Researcher: The target is a type I restriction enzyme HsdR N-terminal domain-containing protein from Algoriphagus: MTPEEWVRQHWINFLINHHDFPRGLFSLEKGMKYNQLQKRTDLVVFGRDSKPYLLVECKAPAIKIDENTLSQAMVYNTKLNCPNLILSNGLVHVYLEYSIDGGRFVQRKKPPKTP

The starting binder is a nanobody: EVQLVESGGGLVQAGDSLRLSCTASGRTSGIKTAAWFRQAPGKEREFVSVIYVKLGIVDYADSVRGRFSISADSAKNTVYLQMNSLKPEDTAVYYCAVTGKWSPEIAIKPSDFDHWGQGTQVTVSS

Structure prediction before any mutation:
Amino acid sequence: MTPEEWVRQHWINFLINHHDFPRGLFSLEKGMKYNQLQKRTDLVVFGRDSKPYLLVECKAPAIKIDENTLSQAMVYNTKLNCPNLILSNGLVHVYLEYSIDGGRFVQRKKPPKTP
Amino acid sequence: EVQLVESGGGLVQAGDSLRLSCTASGRTSGIKTAAWFRQAPGKEREFVSVIYVKLGIVDYADSVRGRFSISADSAKNTVYLQMNSLKPEDTAVYYCAVTGKWSPEIAIKPSDFDHWGQGTQVTVSS
């Protein structure tokens, strides 16, 4: 198991067991297909409306969370249009929420609420 | 060398809006982060809002979230702070600051910024 996958599994466990995300949102057919077929260390959680809700971009702990890694995650999200982003190397976490009024992502101090 | 000039301050009534501008000149190509801070009489300079100019990511102090909006126009080397629903407690000197650094995990502090403007006074009467 790669270091990135360890970070990914940590976020799955945390969101379900400690942040009230329903396990069912991780097992929805669409979300399971994406997460199983996507050969990256990212995690996509779909909302109850079947639209992408949260993208968690997972990096190994040795990878610095900086402008470059964050830019890569935001560019990737242009394909998914998740309103919520987490970029994490397991030690540092960046939480972003899209603001419709401002037309841009706003940094938050906490993971997003359960959908 | 970077020079910053703030403008747009003034005296307004509670509930009014103001738009502050901060224009950068000189060697601006290294700027990655721009922020607004404010200082009320007898208080320390406190964070108001920040923009990471290339990424377009923003953040706000809790006291202004939902009322203030930061934006940037890179073609004009200008950062704006739109201040809506102003309150008397928003009265302060507002400072623009910039740096070539970006740090996602740390609270934004004045010591993180390399260049500062002279400040513009905002006064909100009740």
């Amino acid at each position: 198991m790669t270091p990135e996958e360890w970070v990914r599994q940590h976020w799955i466990n945390f969101l379900i067991n400690h942040h009230d995300f329903p396990r069912g949102l991780f097992s929805l057919e669409k979300g399971m297909k994406y997460n199983q077929l996507q050969k990256r260390t990212d995690l996509v959680v779909f909302g109850r409306d079947s639209k992408p809700y949260l993208l968690v971009e997972c990096k190994a702990p040795a990878i610095k969370i900086d402008e470059n890694t964050l830019s890569q995650a935001m560019v990737y999200n242009t394909k998914l249009n998740c309103p919520n982003l987490i970029l994490s190397n397991g030690l540092v976490h960046v939480y972003l929420e899209y603001s419709i009024d401002g037309g841009r992502f706003v940094q938050r101090k906490k993971p997003p609420k359960t959908p | 060398e970077v020079q910053l000039v703030e403008s747009g301050g003034g005296l307004v009534q509670a509930g009014d809006s103001l738009r502050l501008s901060c224009t950068a000149s000189g060697r601006t190509s290294g700027i990655k982060t721009a922020a607004w801070f404010r200082q009320a009489p007898g208080k320390e300079r406190e964070f108001v809002s920040v923009i990471y100019v290339k990424l377009g990511i923003v953040d706000y102090a809790d006291s202004v979230r939902g009322r203030f909006s930061i934006s940037a126009d890179s073609a004009k080397n200008t950062v704006y702070l739109q201040m809506n629903s102003l309150k008397p407690e928003d009265t302060a000197v507002y400072y623009c600051a910039v740096t070539g650094k970006w740090s996602p995990e740390i609270a934004i502090k004045p010591s993180d910024f390399d260049h500062w403007g002279q400040g513009t006074q905002v006064t909100v009467s009740s």

Modeller: All structures and outcomes here are computed, not measured, with each effect judged by comparing predicted interfaces.

Researcher: Numbering sequentially along each chain, what does Gly100→Ser in the binder's CDR3 do?

Modeller: It is predicted to be neutral. Neither residue keeps a contact with the target, so the added hydroxyl has no evident partner there. Gly100 stays.

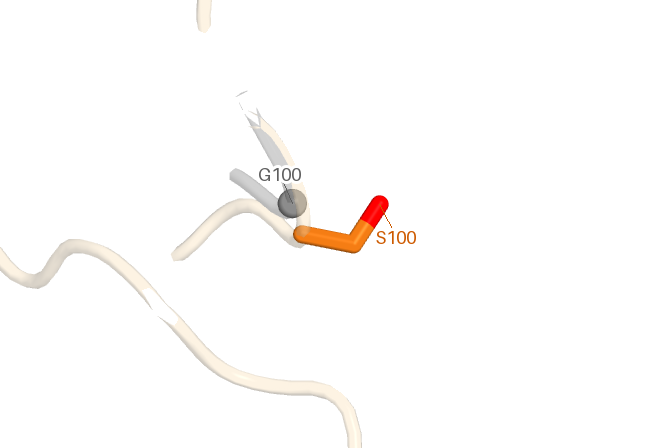
Gly100→Ser, with old side chains in gray and new in orange; target residues, blue in other close-ups, are too distant to appear. Throughout, dashed lines are the polar contacts of just the one model drawn; the text follows the consensus of the predictions, so the two can differ.

Researcher: And Ile57→Trp in CDR2?

Modeller: That is a large predicted loss. Ile57 rests against a hydrophobic patch formed by the target's Leu70, Met74 and Leu96, whereas with tryptophan the binder cannot be placed reliably. The indole is probably too bulky for this spot.

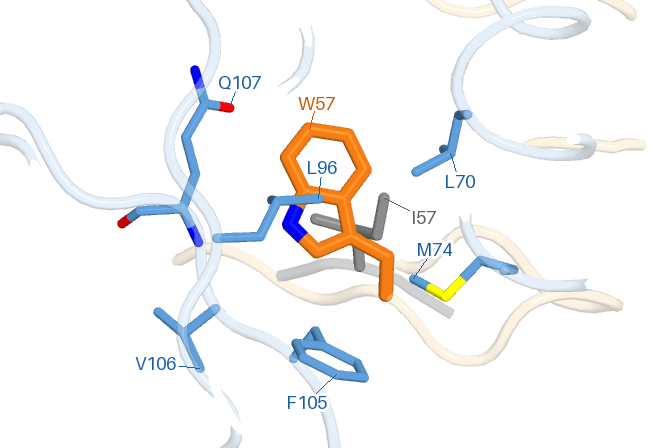
Ile57→Trp beside target Leu70, Met74 and Leu96.

Researcher: What about Leu55→Lys + Pro104→Gln, in CDR2 and CDR3?

Modeller: The pair ranks far worse. Leu55 lies against target Glu67, Leu70 and Ser71, while Pro104 meets target Val94 and makes a backbone hydrogen bond to Gln107. The variant's placement is uncertain. Both mutations make a nonpolar contact residue polar, but their effects cannot be separated.

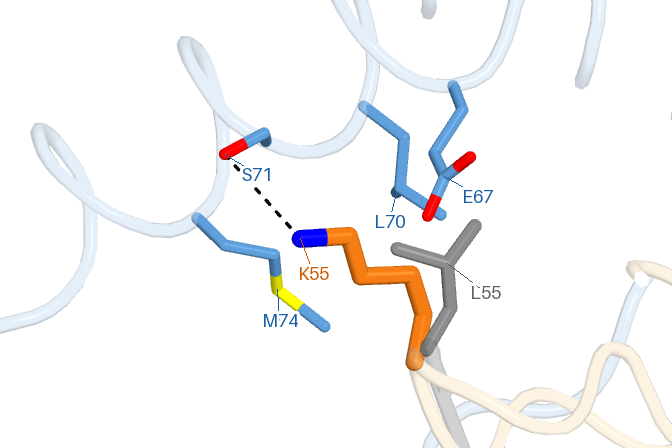
Leu55→Lys with target Glu67, Leu70, Ser71 and Met74.

Researcher: How does Tyr52→His in CDR2 fare?

Modeller: It is a predicted gain, and this variant becomes the parent sequence. Tyrosine only grazes target Gln107, while histidine settles against Glu67 on the target's helix. The smaller polar ring may fit better beside that acidic residue.

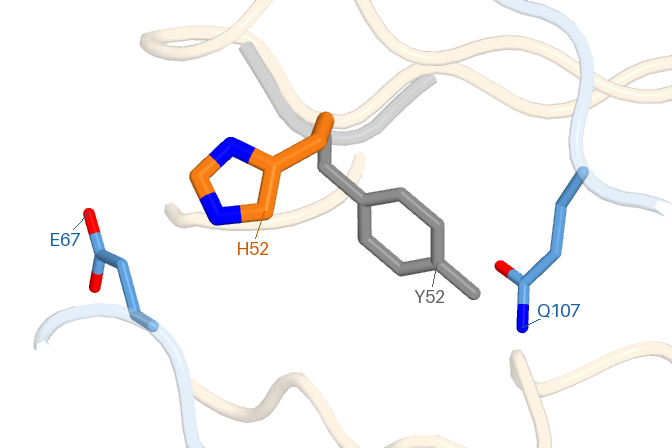
Tyr52→His with target Glu67 and Gln107.

Researcher: What does Ile57→Phe do on that background?

Modeller: It scores far below the parent sequence. Phenylalanine keeps target Leu70 and Leu96 but loses Met74, although binder Asp59 picks up target Gln107. As with tryptophan, an aromatic ring seems the wrong shape, so hydrophobicity alone is apparently not enough.

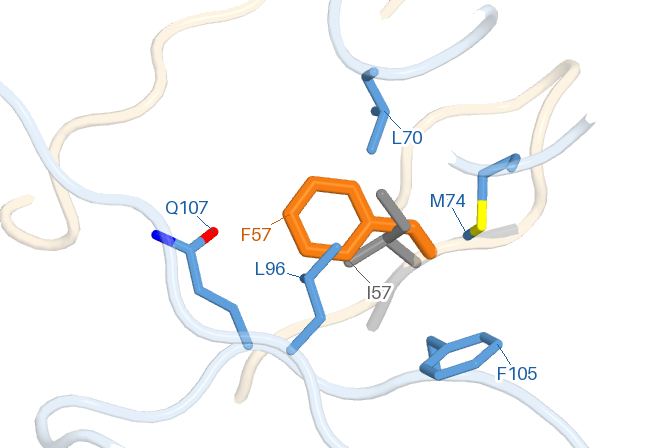
Ile57→Phe near target Leu70, Met74 and Leu96.

Researcher: And next door, Gly56→Trp?

Modeller: It is predicted to be strongly deleterious. Both residues only brush target Arg104 and Phe105, so the contacts do not explain the loss.

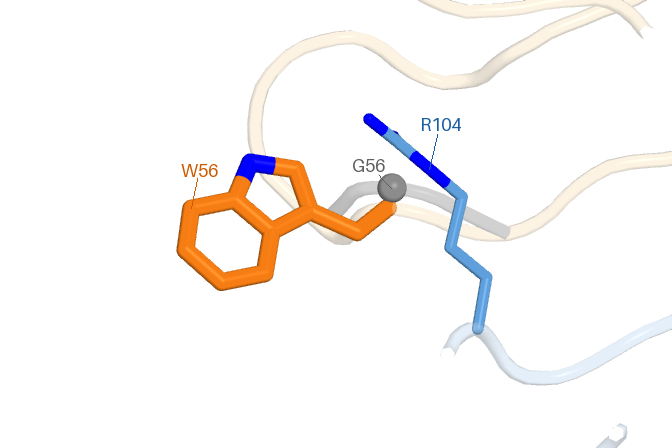
Gly56→Trp beside target Arg104.

Researcher: What about Gly56→Gln?

Modeller: It ranks about level, and Gly56 stays. The faint contact with target Arg104 and Phe105 persists, and the binder's Ile70 gains a backbone hydrogen bond to that arginine. Position 56 can apparently accept a side chain, which suggests that tryptophan's problem is its rigid bulk.

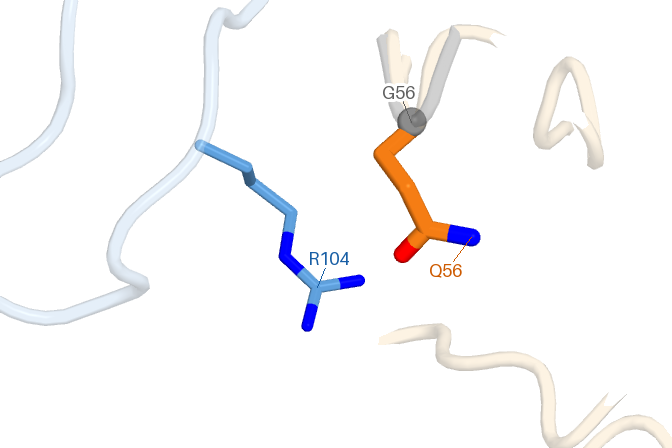
Gly56→Gln beside target Arg104.

Researcher: How about Val58→Glu + Phe113→Tyr, in CDR2 and CDR3?

Modeller: Together they give a large predicted loss. Val58 pairs backbone to backbone with Phe105 and Gln107 on a target strand and leans on Val106 between them. Glutamate keeps all that and adds a salt bridge to target Arg104, while position 113 has no lasting target contact either way. The contacts leave the loss unexplained, and neither mutation can be blamed alone.

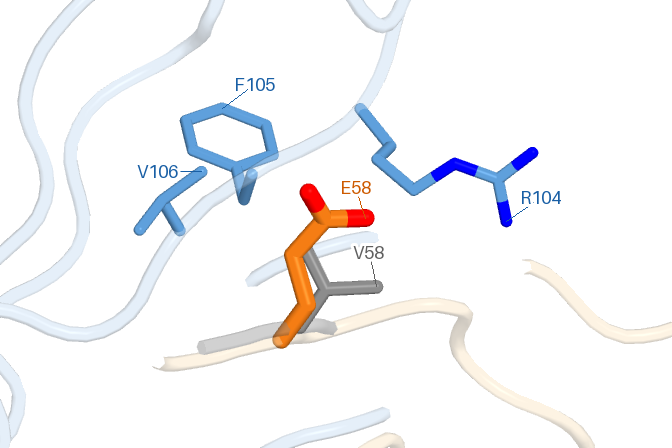
Val58→Glu with target Arg104, Phe105 and Val106.

Researcher: What happens with Lys54→Arg in CDR2?

Modeller: The ranking is essentially unchanged, so Lys54 remains. Lysine scarcely reaches target Glu67, whereas arginine lies against it and forms a salt bridge. The cost of stripping water from the charges may offset their pairing.

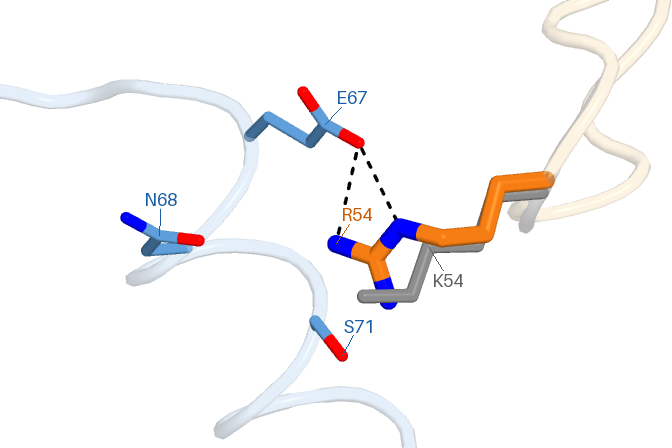
Lys54→Arg near target Glu67, Asn68 and Ser71.

Researcher: And Leu55→His?

Modeller: It ranks worse. Histidine retains leucine's contacts with target Leu70 and Ser71, hydrogen bonds to that serine and reaches Met74. Binder His52 and Trp102 also gain target Leu70 and Val94, respectively, but binder Ile57 loses its hold on Met74. The ring may disturb its neighbour's packing more than the new contacts repay.

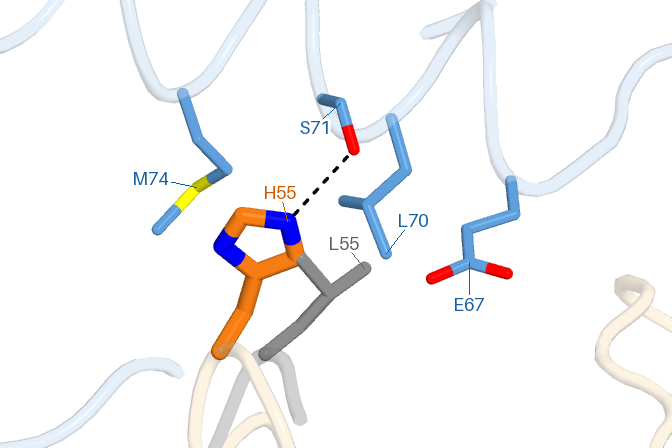
Leu55→His with target Leu70, Ser71 and Met74.

Researcher: What does Pro104→Leu do?

Modeller: It is predicted to be deleterious. In the parent sequence, proline touches target Ile65, Val92 and Val94. Leucine loses Val92 but keeps the others, along with the backbone hydrogen bond to target Gln107. Proline's compact ring may both fit this surface and steady CDR3.

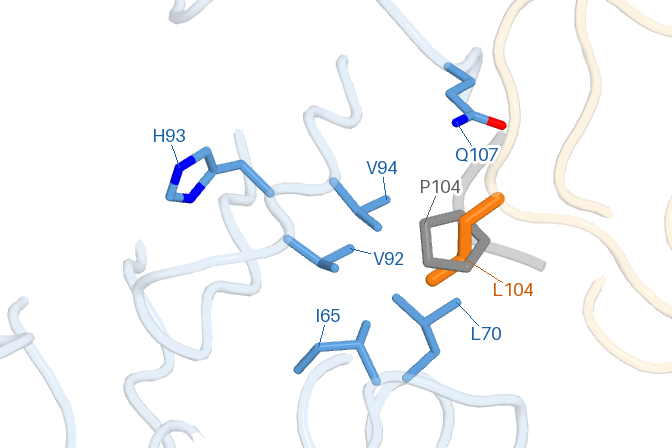
Pro104→Leu among target Ile65, Val92, Val94 and Gln107.

Researcher: How does Lys54→Leu compare?

Modeller: It scores below the parent sequence. The light touch on target Glu67 disappears, though binder Asp59 and Trp102 gain target Gln107 and Val94, respectively. Since arginine is tolerated here, a positive charge near that glutamate seems useful even without a firm salt bridge.

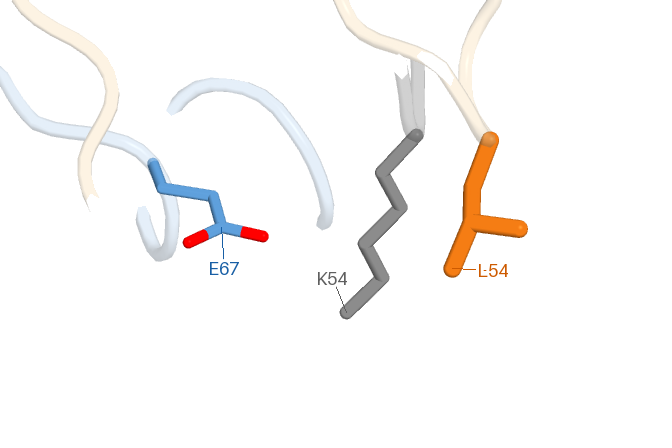
Lys54→Leu with target Glu67.

Researcher: What about Gly56→Pro + Ile57→Pro?

Modeller: That variant ranks far worse. It has no dependable placement, whereas the parent sequence sets Gly56 near target Arg104 and Ile57 on the hydrophobic patch. Consecutive prolines restrict the backbone and remove its amide hydrogens, which could distort CDR2.

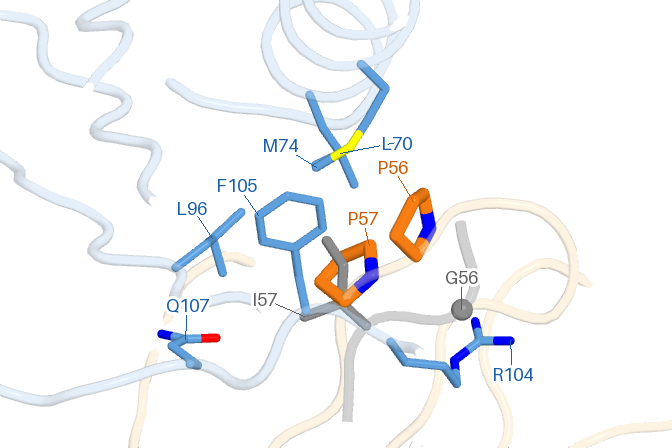
Gly56→Pro + Ile57→Pro near target Leu70, Met74, Leu96 and Arg104.

Researcher: And Ile57→Val + Ile108→Thr, the latter in CDR3?

Modeller: This is predicted to be beneficial, and both mutations enter the parent sequence. Valine covers target Leu70, Met74 and Leu96 as isoleucine does, while neither residue at 108 steadily touches the target. Binder Asp59 gains target Gln107, binder Asp62 forms a salt bridge with target Lys109, and binder Pro104 loses target Val92. A small branched side chain seems to suit the patch, but either mutation could supply the gain.

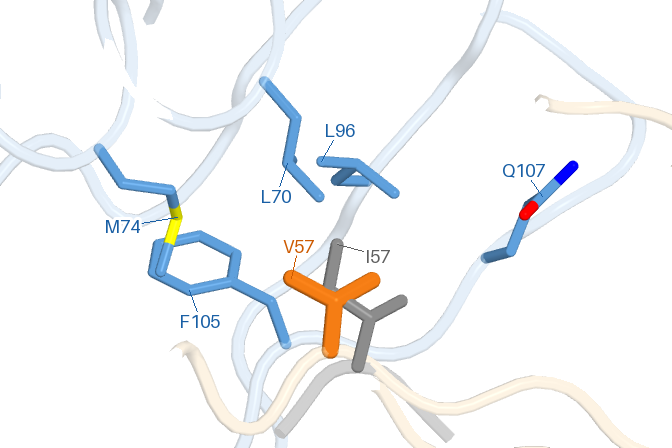
Ile57→Val with target Leu70, Met74 and Leu96.

Researcher: How does Ile51→Ser + Val58→Tyr in CDR2 turn out?

Modeller: It scores far below the parent sequence. Ile51 hardly meets target Arg104, while Val58 holds the strand pairing with target Phe105 and Gln107 and rests on Val106. With both replaced, the binder's position is too uncertain to assign contacts. Tyrosine might crowd the paired strands, or serine might deprive CDR2 of internal hydrophobic support, and this variant cannot distinguish the two.

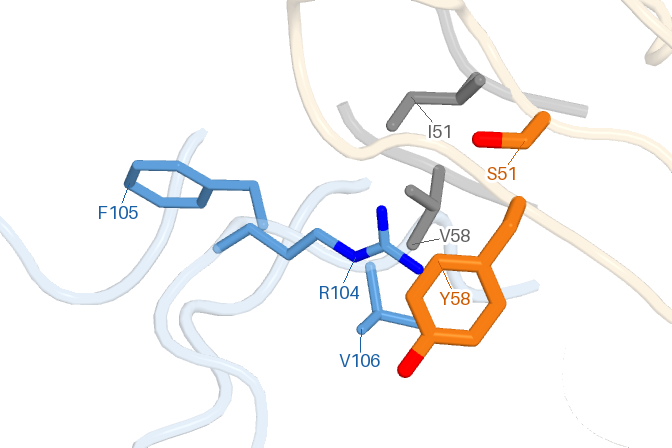
Ile51→Ser + Val58→Tyr beside target Arg104, Phe105 and Val106.

Researcher: What comes of Leu55→Gln + Asp59→Tyr, both in CDR2?

Modeller: They are predicted to be neutral together and are not kept. Glutamine holds target Leu70, adds Met74 and turns the packing against Ser71 into a hydrogen bond. Tyrosine only skims target Val106, Gln107 and Lys109, where aspartate rests on Gln107. Among other shifts, binder Gly56 gains a backbone hydrogen bond to target Arg104, while binder His52 loses a hydrogen bond to target Glu67 and binder Asp62 loses its salt bridge. These exchanges may roughly cancel.

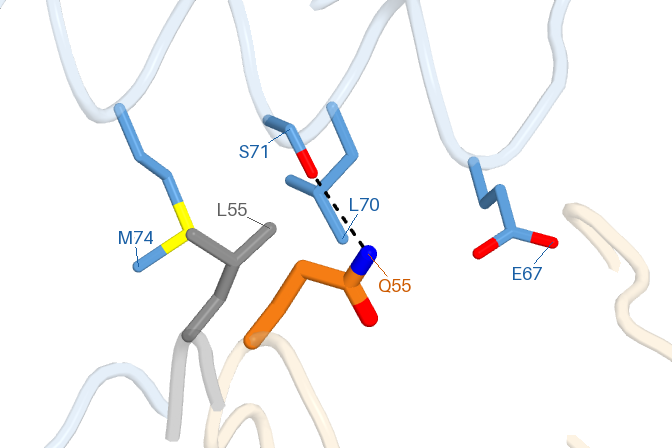
Leu55→Gln with target Glu67, Leu70, Ser71 and Met74.

Researcher: What does His52→Arg do?

Modeller: It ranks better and becomes the parent sequence. Histidine lies against target Glu67 and Leu70 and hydrogen bonds to the glutamate, whereas arginine hydrogen bonds to Gln107 on the target's strand. Binder Lys54, Val57 and Val58 gain contacts with target Glu67, Gln107 and Arg104, respectively. Meanwhile, binder Val57 lets go of target Leu70, binder Asp59 leaves target Gln107, and binder Asp62 loses its salt bridge to target Lys109. Arginine makes no salt bridge here, so the benefit may come from its reach as a hydrogen bond donor and the repacking around it.

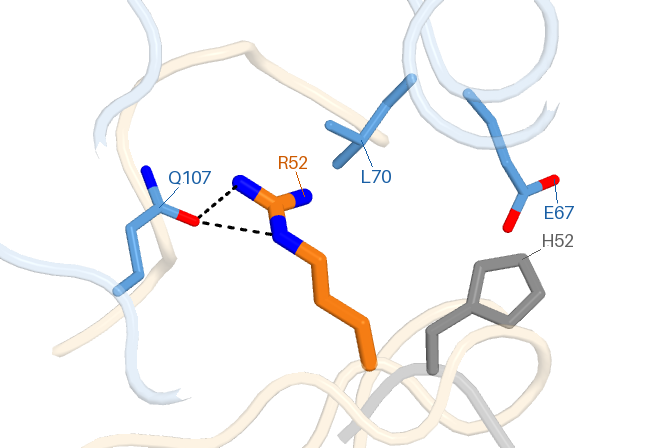
His52→Arg with target Glu67, Leu70 and Gln107.

Researcher: And Arg52→Tyr + Trp102→Arg, in CDR2 and CDR3?

Modeller: The result is a large predicted loss. Tyrosine gives up the hydrogen bond to target Gln107 and finds no stable partner. Trp102 spreads over target Asp66, Glu67 and Leu70, while arginine in its place only hydrogen bonds to Asn68. The binder shifts on the target and picks up a few contacts, but its Lys32 loses a salt bridge to target Glu67, and its Lys54 and Leu55 come away from target Glu67 and Met74, respectively. Losing the broad indole surface plausibly contributes, though the mutation at 52 also undoes earlier gains.

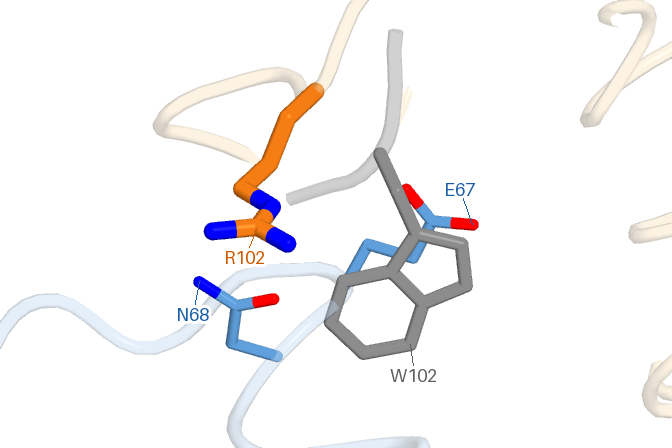
Trp102→Arg near target Glu67 and Asn68, with the old binder overlaid on the new pose.

Researcher: Which design ranks best overall?

Modeller: The one carrying Tyr52→Arg + Ile57→Val + Ile108→Thr, with the arginine reached by way of histidine. It scores far above the starting nanobody, and its interface is predicted with confidence. Its sequence is: EVQLVESGGGLVQAGDSLRLSCTASGRTSGIKTAAWFRQAPGKEREFVSVIRVKLGVVDYADSVRGRFSISADSAKNTVYLQMNSLKPEDTAVYYCAVTGKWSPEIATKPSDFDHWGQGTQVTVSS

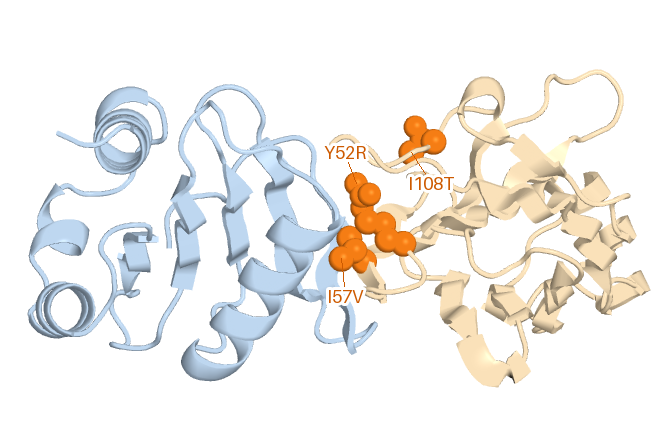
The whole final complex, with the target in pale blue, the binder in pale orange and the side chains that differ from the start as orange spheres.

Researcher: What does this target want from a binder?

Modeller: The predictions favor a CDR2 that pairs with the target's strand while covering the neighbouring helix. Binder Val58 supplies the backbone hydrogen bonds to target Phe105 and Gln107. Position 57 suits a branched aliphatic side chain, valine or isoleucine, against target Met74 and Leu96, while binder Leu55 covers target Leu70, Ser71 and Met74. In CDR3, the broad ring of Trp102 lies over target Asp66, Glu67 and Leu70, and the compact Pro104 fits against target Ile65 and Val92.

Around that core, they favor arginine at 52, reaching target Gln107, and positive charge near target Glu67, supplied by Lys32 in CDR1 and by lysine or arginine at 54.

They disfavor aromatic rings at 57, tryptophan at 56, histidine at 55, leucine at 54 or 104, and consecutive prolines at 56 and 57. Replacing Val58 or Trp102 also looks risky, although that evidence comes only from paired mutations. An extra salt bridge or hydrogen bond does not by itself bring a predicted gain, so polar contacts look most promising where the hydrophobic core and strand pairing stay largely in place.